# Designing an antibody against a Rhodospirillales PAS domain-containing protein

Target sequence: MIGEQPKGGIYNIDGDHPCEREHLLIDLAYDSSRFKDILSLWTSLRTENALPTKSDFSPHAFNRSALPYLILIDVEHDPLRFRYRLTGTMAESIQNANLTGHYVDDQEPIKLRDLLQTDLEELVRSKTPQHVRLTFTNIAGYPRRLQILRLPLSKNDQESPGEVDHILVVVQFESGE

Starting antibody Fv, numbered sequentially along each chain: VH: EVKLHQSGAELVNPGASVKISCKAPGYTLSSLLTEWVKQRPGHGLEWIGEIFLFSDSINYNEKFKDKATFTADTSSNTAYMQLSSLTSDDSAVYYCAKTNFIYWGQGTTVTVSS VL: DIELTQSPSSMYASLGERVTITCKASQDIRKELNWFQQKPGKSPKTLIYHANKLADGVPSRFSGSGSGQDYSLIISSLEFEDMGIYYCLQLHGKVLTFGGGTKLELK

The two are predicted to dock like this:
Amino acid sequence: MIGEQPKGGIYNIDGDHPCEREHLLIDLAYDSSRFKDILSLWTSLRTENALPTKSDFSPHAFNRSALPYLILIDVEHDPLRFRYRLTGTMAESIQNANLTGHYVDDQEPIKLRDLLQTDLEELVRSKTPQHVRLTFTNIAGYPRRLQILRLPLSKNDQESPGEVDHILVVVQFESGE
Amino acid sequence: EVKLHQSGAELVNPGASVKISCKAPGYTLSSLLTEWVKQRPGHGLEWIGEIFLFSDSINYNEKFKDKATFTADTSSNTAYMQLSSLTSDDSAVYYCAKTNFIYWGQGTTVTVSS
Amino acid sequence: DIELTQSPSSMYASLGERVTITCKASQDIRKELNWFQQKPGKSPKTLIYHANKLADGVPSRFSGSGSGQDYSLIISSLEFEDMGIYYCLQLHGKVLTFGGGTKLELK
């Protein structure tokens, strides 16, 4: 739970917390039992002029075993900001932090914040899926590797057609999932 | 063992309504999805429906669409089921469940008097 | 709706016996099936999820198998505490459905 990170400030004194991101080919997400159905659904609903909406992702529309690994991000515009709205049970336990209600641009460490902010801004501009590997050290000091699928969503309002207003995130532990 | 807390037993007259609550502790069970289940005495389990906050969708078993109404309050991590127009057939234990039925509430007994 | 046919509806078994309970779905449910145990006066307890994954704290004598339409719950060596009613549940459809239950009694 990044938004409830320990106070005291000595974490990040040096400002160097290793956090690495690798771009993966989107087609590799179809090899994952957790990603493939949700990516297929998103792709089937994507049109030239419209993104899928949040309501398209009801439990019966994809594999329910993925539900604990979902994160929903609210996208605010003018200025562009990202806020964690909903986090599945397993996604919360991976990071040992409650992200709900907190902004990406306020989280620590700075290197993770900047990396996530950059990727999410690119997602909004490109309106295309992202598939990444994120390597980091969790709060308990253990190295972790996660694959992450990010899918842009829109209400498709007439005032802002095709504007990204949510991001659906699916996470997967690489070492057994 | 049981991590979901449901409201207490109800004894009500025919035609009345009841509202059953289901509270999960903290963000650890912060709930994208809440399931509701009915069990009459000596009978099996019967799915009533679900509320999915991620997509703001509610799915009812057709048998219960005119009987049950689901709501949720994310600030208190509490889901609700209201049962209306109660009859003796509605006398049962009602359960909530979360995280693909990994976690269950303790059950709420509703008894509709004759 | 997806129907689940659970067999047998009841059975007697001896301690140490291998017990198999089956659940047949009316269509392919892609392993989206859970198994539960319920004891008198208690909430259901999840034993197996996603057809073959053992839930935390469940003894290893319980296992699940199957794919497509055909699924089984197996107790490798029955213990006294295993008495109760067992249910399967499919989570594949828009409407979720339980099997009819299997009452397991000590012989």
């Amino acid at each position: 739970m990044i938004g409830e990170q320990p106070k005291g400030g000595i974490y990040n004194i040096d400002g160097d917390h290793p956090c690495e991101r690798e771009h993966l080919l989107i087609d590799l997400a179809y090899d994952s039992s957790r990603f493939k159905d949700i990516l297929s659904l998103w792709t089937s609903l994507r049109t030239e002029n419209a993104l899928p909406t949040k309501s398209d992702f009801s439990p019966h529309a994809f594999n329910r075993s993925a539900l604990p690994y979902l994160i929903l991000i609210d996208v605010e515009h003018d200025p562009l900001r990202f806020r964690y709205r909903l986090t599945g049970t397993m996604a919360e336990s991976i990071q040992n932090a409650n992200l709900t209600g907190h902004y990406v641009d306020d989280q620590e460490p700075i290197k993770l914040r900047d990396l996530l902010q950059t990727d999410l801004e690119e997602l909004v501009r490109s309106k295309t899926p992202q598939h990444v590997r994120l390597t980091f050290t969790n709060i308990a000091g253990y190295p972790r590797r996660l694959q992450i699928l990010r899918l842009p969503l829109s209400k498709n309002d007439q005032e802002s057609p095709g504007e990204v207003d949510h991001i659906l995130v699916v996470v997967q532990f690489e070492s057994g999932e | 063992e049981v991590k979901l807390h449901q409201s207490g037993a109800e004894l009500v007259n025919p035609g009345a309504s009841v509202k059953i609550s289901c509270k999960a502790p903290g963000y650890t069970l912060s709930s994208l999805l809440t399931e509701w289940v009915k069990q009459r005495p000596g009978h099996g389990l019967e799915w009533i429906g679900e509320i999915f906050l991620f997509s703001d969708s509610i799915n009812y078993n057709e048998k219960f669409k005119d009987k049950a109404t689901f709501t949720a309050d994310t600030s208190s991590n509490t889901a609700y089921m209201q049962l209306s127009s109660l009859t003796s057939d509605d006398s049962a234990v009602y359960y909530c469940a979360k995280t693909n039925f990994i976690y269950w509430g303790q059950g709420t007994t509703v008894t509709v008097s004759s | 709706d997806i129907e689940l046919t659970q067999s047998p509806s009841s059975m007697y078994a001896s301690l140490g016996e291998r017990v198999t309970i089956t659940c047949k779905a009316s269509q392919d449910i892609r392993k989206e099936l859970n198994w539960f145990q319920q004891k008198p006066g208690k909430s259901p307890k999840t034993l197996i999820y996603h057809a073959n994954k053992l839930a935390d704290g469940v003894p290893s004598r319980f296992s699940g198998s199957g794919s497509g339409q055909d699924y089984s719950l197996i107790i490798s060596s029955l213990e006294f505490e295993d008495m109760g009613i067992y249910y399967c549940l499919q989570l594949h459809g828009k409407v979720l459905t339980f099997g009819g239950g299997t009452k397991l009694e000590l012989k």

All structures and outcomes here are a model's predictions, plausible but not confirmed by measurement.

## Around the target's Arg64 and Pro59

The first round pairs heavy-chain Y27W with N100D and comes out behind in the prediction. Trp27 loses tyrosine's contact with the target's Asn98. Asp100 forms a salt bridge with the target's Arg64, but Asn100's hydrogen bond to that residue's backbone disappears, as does light-chain Leu91's. The new charge pair apparently cannot cover these losses.

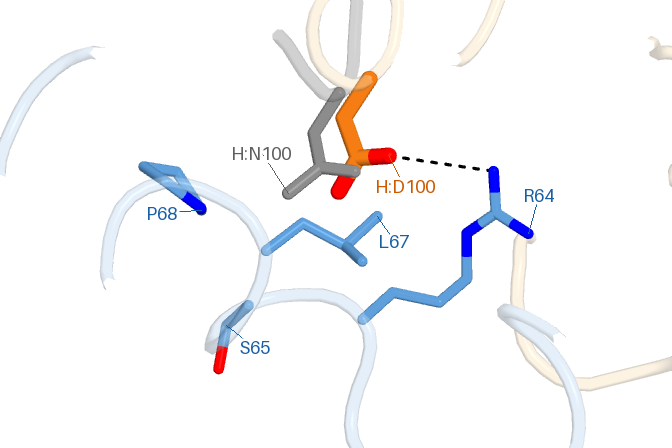
Heavy-chain N100D near the target's Arg64 and Ser65, with the old side chain gray, the new one orange and target residues blue. Throughout, dashed lines are the polar contacts of just the one model drawn; the text follows the consensus of the predictions, so the two can differ.

Heavy-chain F52V with light-chain L91D also comes out behind. Phe52 lies against the target's Ser58, Pro59 and Leu67, whereas the smaller valine reaches only Pro59. Asp91 still touches the target's Arg64 but loses the backbone hydrogen bond.

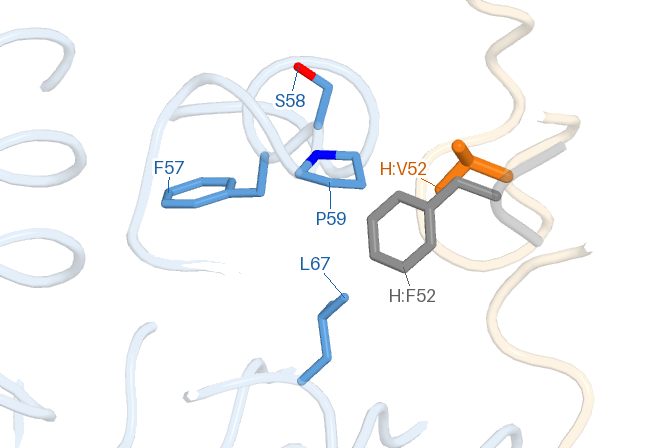
Heavy-chain F52V beside the target's Ser58, Pro59 and Leu67.

Heavy-chain S55A, alone, comes out level. Alanine rests against the target's Ser55 just as serine does, so the hydroxyl seems dispensable, although heavy-chain Ser30 and Asn100 each shed a contact. The starting antibody remains the working design.

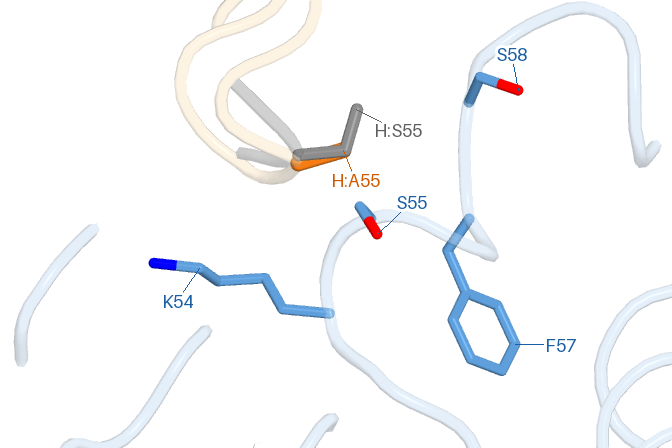
Heavy-chain S55A near the target's Lys54 and Ser55.

With heavy-chain E50F and F54Y, the prediction puts the antibody far behind. The model cannot place it reliably, leaving only the old contacts as clues. Phenylalanine cannot reproduce Glu50's salt bridge to the target's Arg64, and Tyr54 would bring a hydroxyl toward the greasy patch of target Phe57, Leu72 and Leu168. Either could be costly.

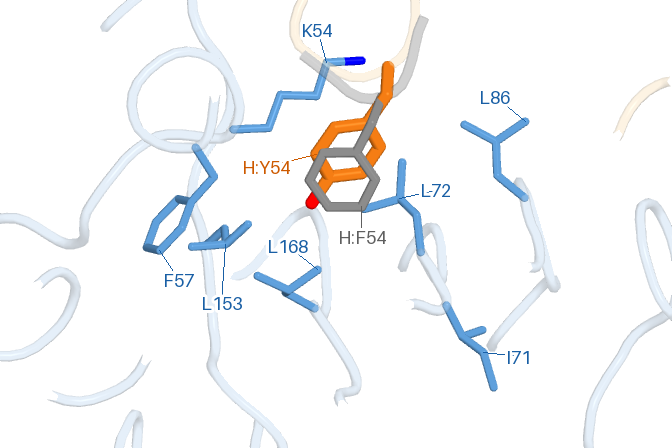
Heavy-chain F54Y among the target's Phe57, Leu72 and Leu168.

Light-chain E32P and L96Q together come out far behind. Pro32 loses glutamate's contact with the target's Asn63. Where Leu96 sits snugly against the target's Arg64, the polar glutamine only grazes it and His60. Heavy-chain Glu50 gains a hydrogen bond to His60, apparently too little compensation.

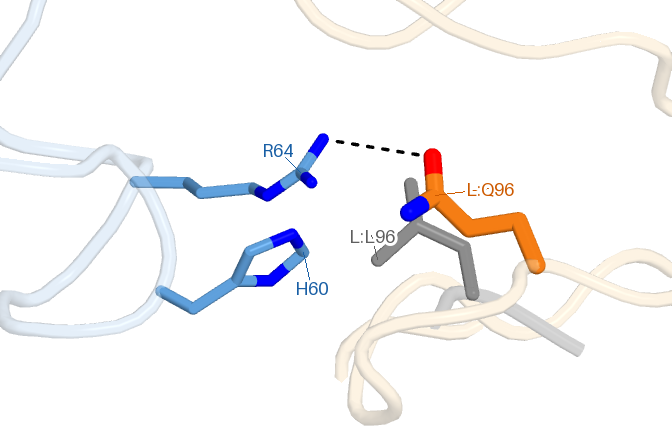
Light-chain L96Q beside the target's His60 and Arg64.

## The target's Leu86 to Asn98 stretch and its neighbors

The next round combines heavy-chain T99A with light-chain E32V and lands far behind in the prediction. Alanine gives up threonine's faint contact with the target's Pro68 and Thr89. Val32 loses the target's Asn63, and light-chain Leu91 loses its hydrogen bond to Arg64. Both replacements of Glu32 accompany large setbacks, suggesting that it matters, though neither is tested alone.

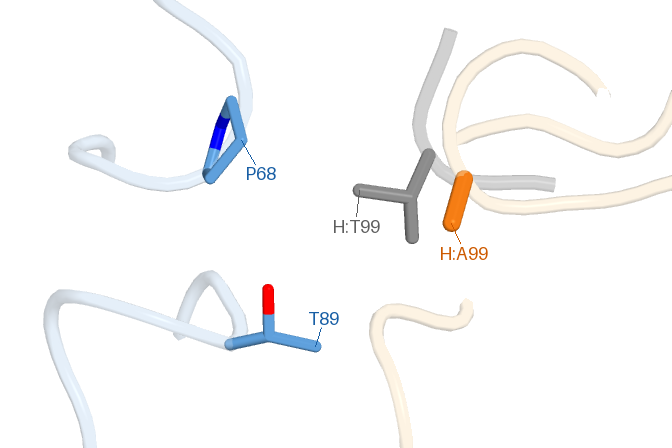
Heavy-chain T99A near the target's Pro68 and Thr89.

Heavy-chain S30H plus N100M comes out about even. His30 trades serine's hydrogen bond to the target's Thr87 backbone for one to Asn98, keeps the bond to Glu92 and reaches Thr100. Met100 lies against the target's Arg64 without asparagine's hydrogen bond. Gains and losses may cancel.

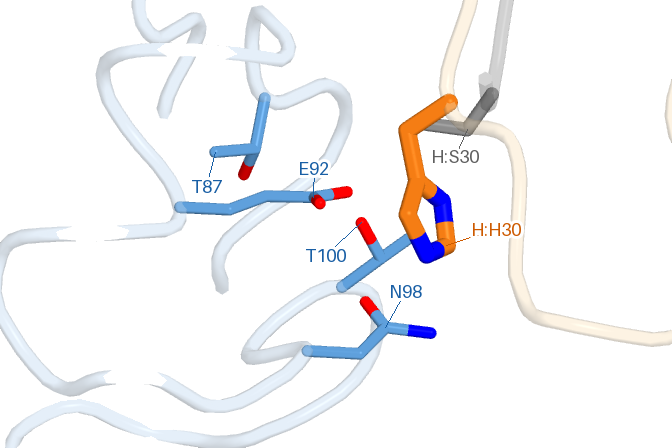
Heavy-chain S30H among the target's Thr87, Glu92, Asn98 and Thr100.

Swapping in heavy-chain L33D and L53F leaves the design behind in the prediction. The larger Phe53 makes fuller contact with the target's Leu86, and heavy-chain Ser30 and Thr99 gain contacts too. Asp33, however, loses leucine's hold on the target's Pro59 and only brushes Leu67. A charge beside these nonpolar residues is a plausible cost.

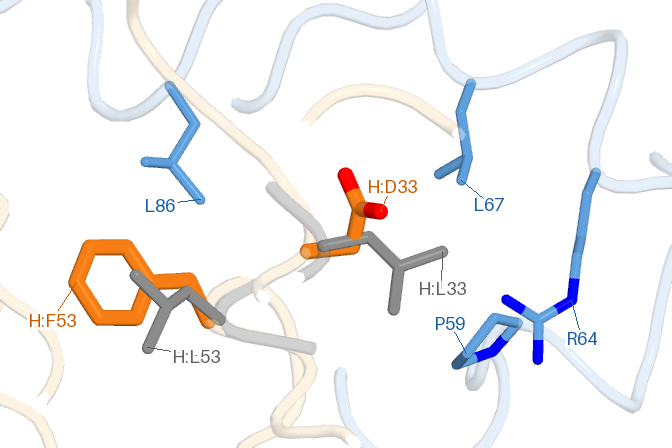
Heavy-chain L33D and L53F with the target's Pro59, Leu67 and Leu86.

Heavy-chain L29I with S55A comes out ahead, and the pair enters the working design. Neither position's contacts change: Ile29 skims the target's Thr89, and Ala55 rests on Ser55. But heavy-chain Ser30 now nestles against the target's Gly88 and Thr89, adding a backbone hydrogen bond to the latter, while heavy-chain Leu32 and Leu33 lose contacts. Since S55A alone is neutral, the branched isoleucine may be reseating its loop.

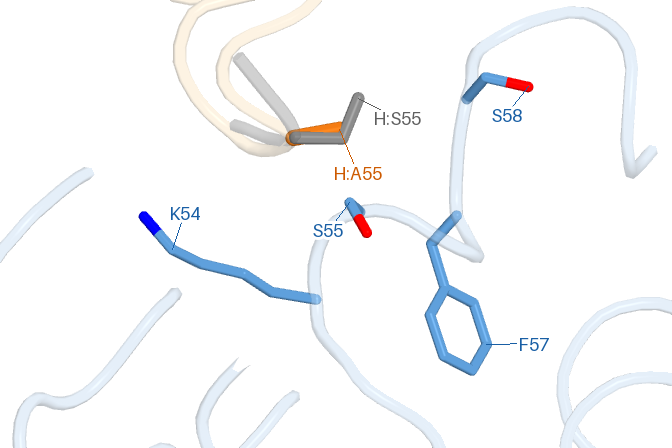
Heavy-chain S55A beside the target's Ser55 and Phe57.

Against this new working design, heavy-chain T99V with light-chain R30Y comes out behind. Thr99 now touches the target's Pro68 and hydrogen-bonds to Thr89, while valine, similar in shape but lacking the hydroxyl, hardly reaches either. Tyr30 forfeits arginine's salt bridge to the target's Asp37, and heavy-chain Ser30 loses its recent gains.

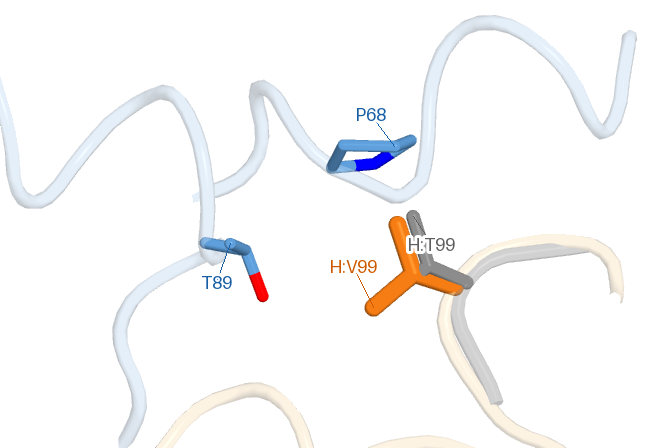
Heavy-chain T99V next to the target's Pro68 and Thr89.

## The target's Phe57 loop

The prediction shows little change for heavy-chain F52Y with T99D. Tyr52 keeps phenylalanine's contacts, reaches the target's Phe57 and hydrogen-bonds to its backbone. Asp99 retains the bond to the target's Thr89 but lets go of Pro68, possibly offsetting that gain. Neither swap is kept from this round.

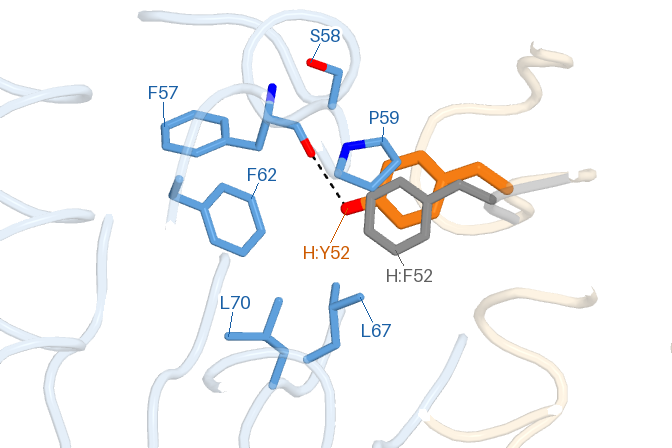
Heavy-chain F52Y beside the target's Phe57, Ser58, Pro59 and Leu67.

Paired instead with light-chain K31G, heavy-chain F52Y comes out ahead, and both join the working design. Tyr52 again bonds to the target's Phe57 backbone, and heavy-chain Phe54 again picks up the target's Lys54. This time heavy-chain Thr99 stays and sits closer against Thr89, though heavy-chain Ala55 and light-chain Glu32 each lose a contact. Light-chain position 31 has no lasting target contact before or after. The tyrosine offers the more visible explanation, but glycine could contribute through loop shape.

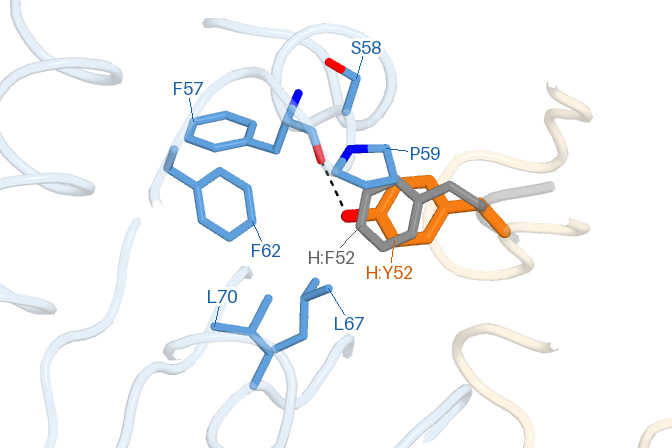
Heavy-chain F52Y with the target's Phe57, Pro59, Phe62 and Leu67.

## The Arg64 site and the interface rim

Heavy-chain T28Y with light-chain L91Q falls far behind in the prediction. No trustworthy complex emerges. Thr28 only brushes the target's Thr89 and Glu92, where a tyrosine might not fit. Leu91 both cushions and hydrogen-bonds to the target's Arg64, an arrangement that a polar replacement could unsettle.

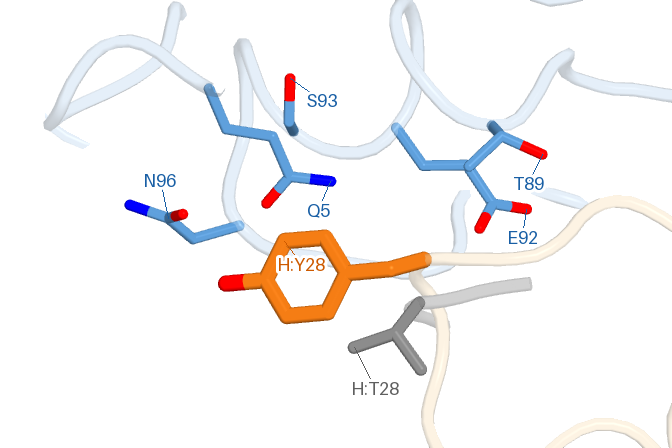
Heavy-chain T28Y near the target's Thr89, Glu92 and Asn96.

On its own, heavy-chain N100R comes out far behind. Again the model finds no dependable placement. The swap replaces a compact hydrogen-bonding partner of the target's Arg64 with a long, positively charged one, so repulsion and crowding are likely causes. The uncharged methionine, by contrast, is tolerated in its earlier pairing.

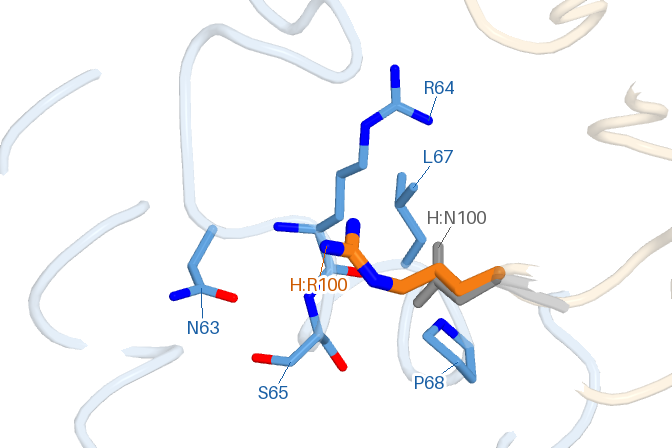
Heavy-chain N100R, overlaid on the earlier design's pose, near the target's Asn63, Arg64 and Ser65.

Light-chain L33F, also a single swap, comes out ahead and joins the working design. Neither leucine nor phenylalanine has a stable target contact, so the contacts do not explain the gain. The larger ring may support the loop carrying light-chain Arg30 and Glu32.

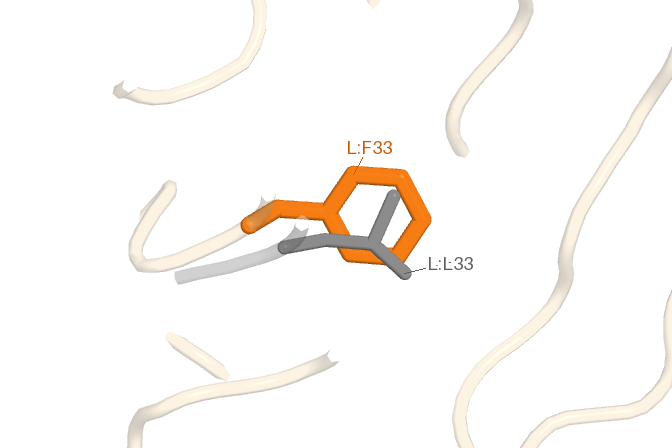
Light-chain L33F, with no target residue close enough to be drawn.

Heavy-chain Y103L with light-chain L96Y ends up far behind in the prediction. The model gives no reliable arrangement to inspect. Tyr103 makes only glancing contact with the target's Thr89, while Leu96 lies directly against Arg64, where a bulky ring could intrude. Either swap may be responsible.

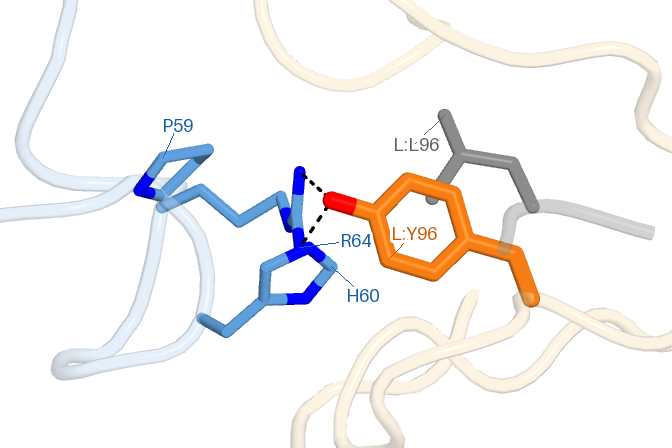
Light-chain L96Y near the target's Pro59, His60 and Arg64.

## What this target wants from a binder

The best design carries heavy-chain L29I, F52Y and S55A with light-chain K31G and L33F. It comes out far ahead of the start, with a confidently predicted interface.

Final sequence: VH: EVKLHQSGAELVNPGASVKISCKAPGYTISSLLTEWVKQRPGHGLEWIGEIYLFADSINYNEKFKDKATFTADTSSNTAYMQLSSLTSDDSAVYYCAKTNFIYWGQGTTVTVSS VL: DIELTQSPSSMYASLGERVTITCKASQDIRGEFNWFQQKPGKSPKTLIYHANKLADGVPSRFSGSGSGQDYSLIISSLEFEDMGIYYCLQLHGKVLTFGGGTKLELK

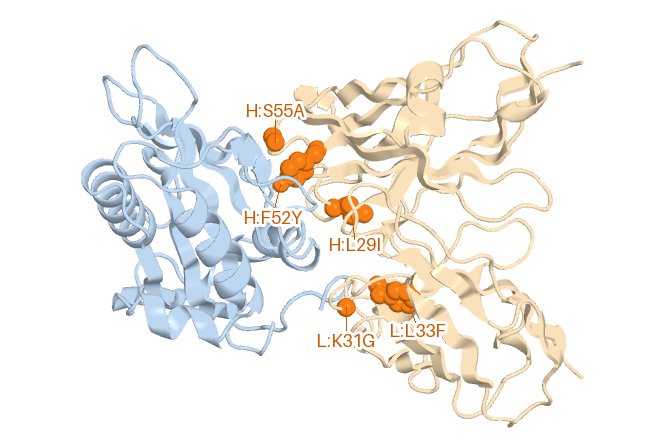
The final complex, with the target pale blue, the binder pale orange and side chains that differ from the start as orange spheres.

The predictions favor a close-fitting cradle for the target's Arg64. Heavy-chain Glu35 and Glu50 supply negative charges, heavy-chain Asn100 and light-chain Glu32 bond to its backbone, and light-chain Leu91 and Leu96 provide nonpolar walls.

Nearby, they favor an aromatic residue at heavy-chain 52, with tyrosine able to bond to the target's Phe57 backbone. Heavy-chain Leu33 covers the target's Pro59, and heavy-chain Phe54 meets Leu72 and Leu168. Small hydroxyl-bearing residues, heavy-chain Ser30 and Thr99, suit the surface around the target's Thr89. Light-chain Arg30 and heavy-chain Asp56 pair with the target's Asp37 and Lys54, respectively. Positions with little or no contact, such as heavy-chain 29 and light-chain 33, can also reward a change of hydrophobic shape.

The clearest thing to avoid is arginine at heavy-chain 100. More tentatively, because these swaps come in pairs, the predictions disfavor removing heavy-chain Glu50 or light-chain Glu32, shrinking heavy-chain 52, charging heavy-chain 33, and putting polar or bulkier side chains in place of the leucines around Arg64.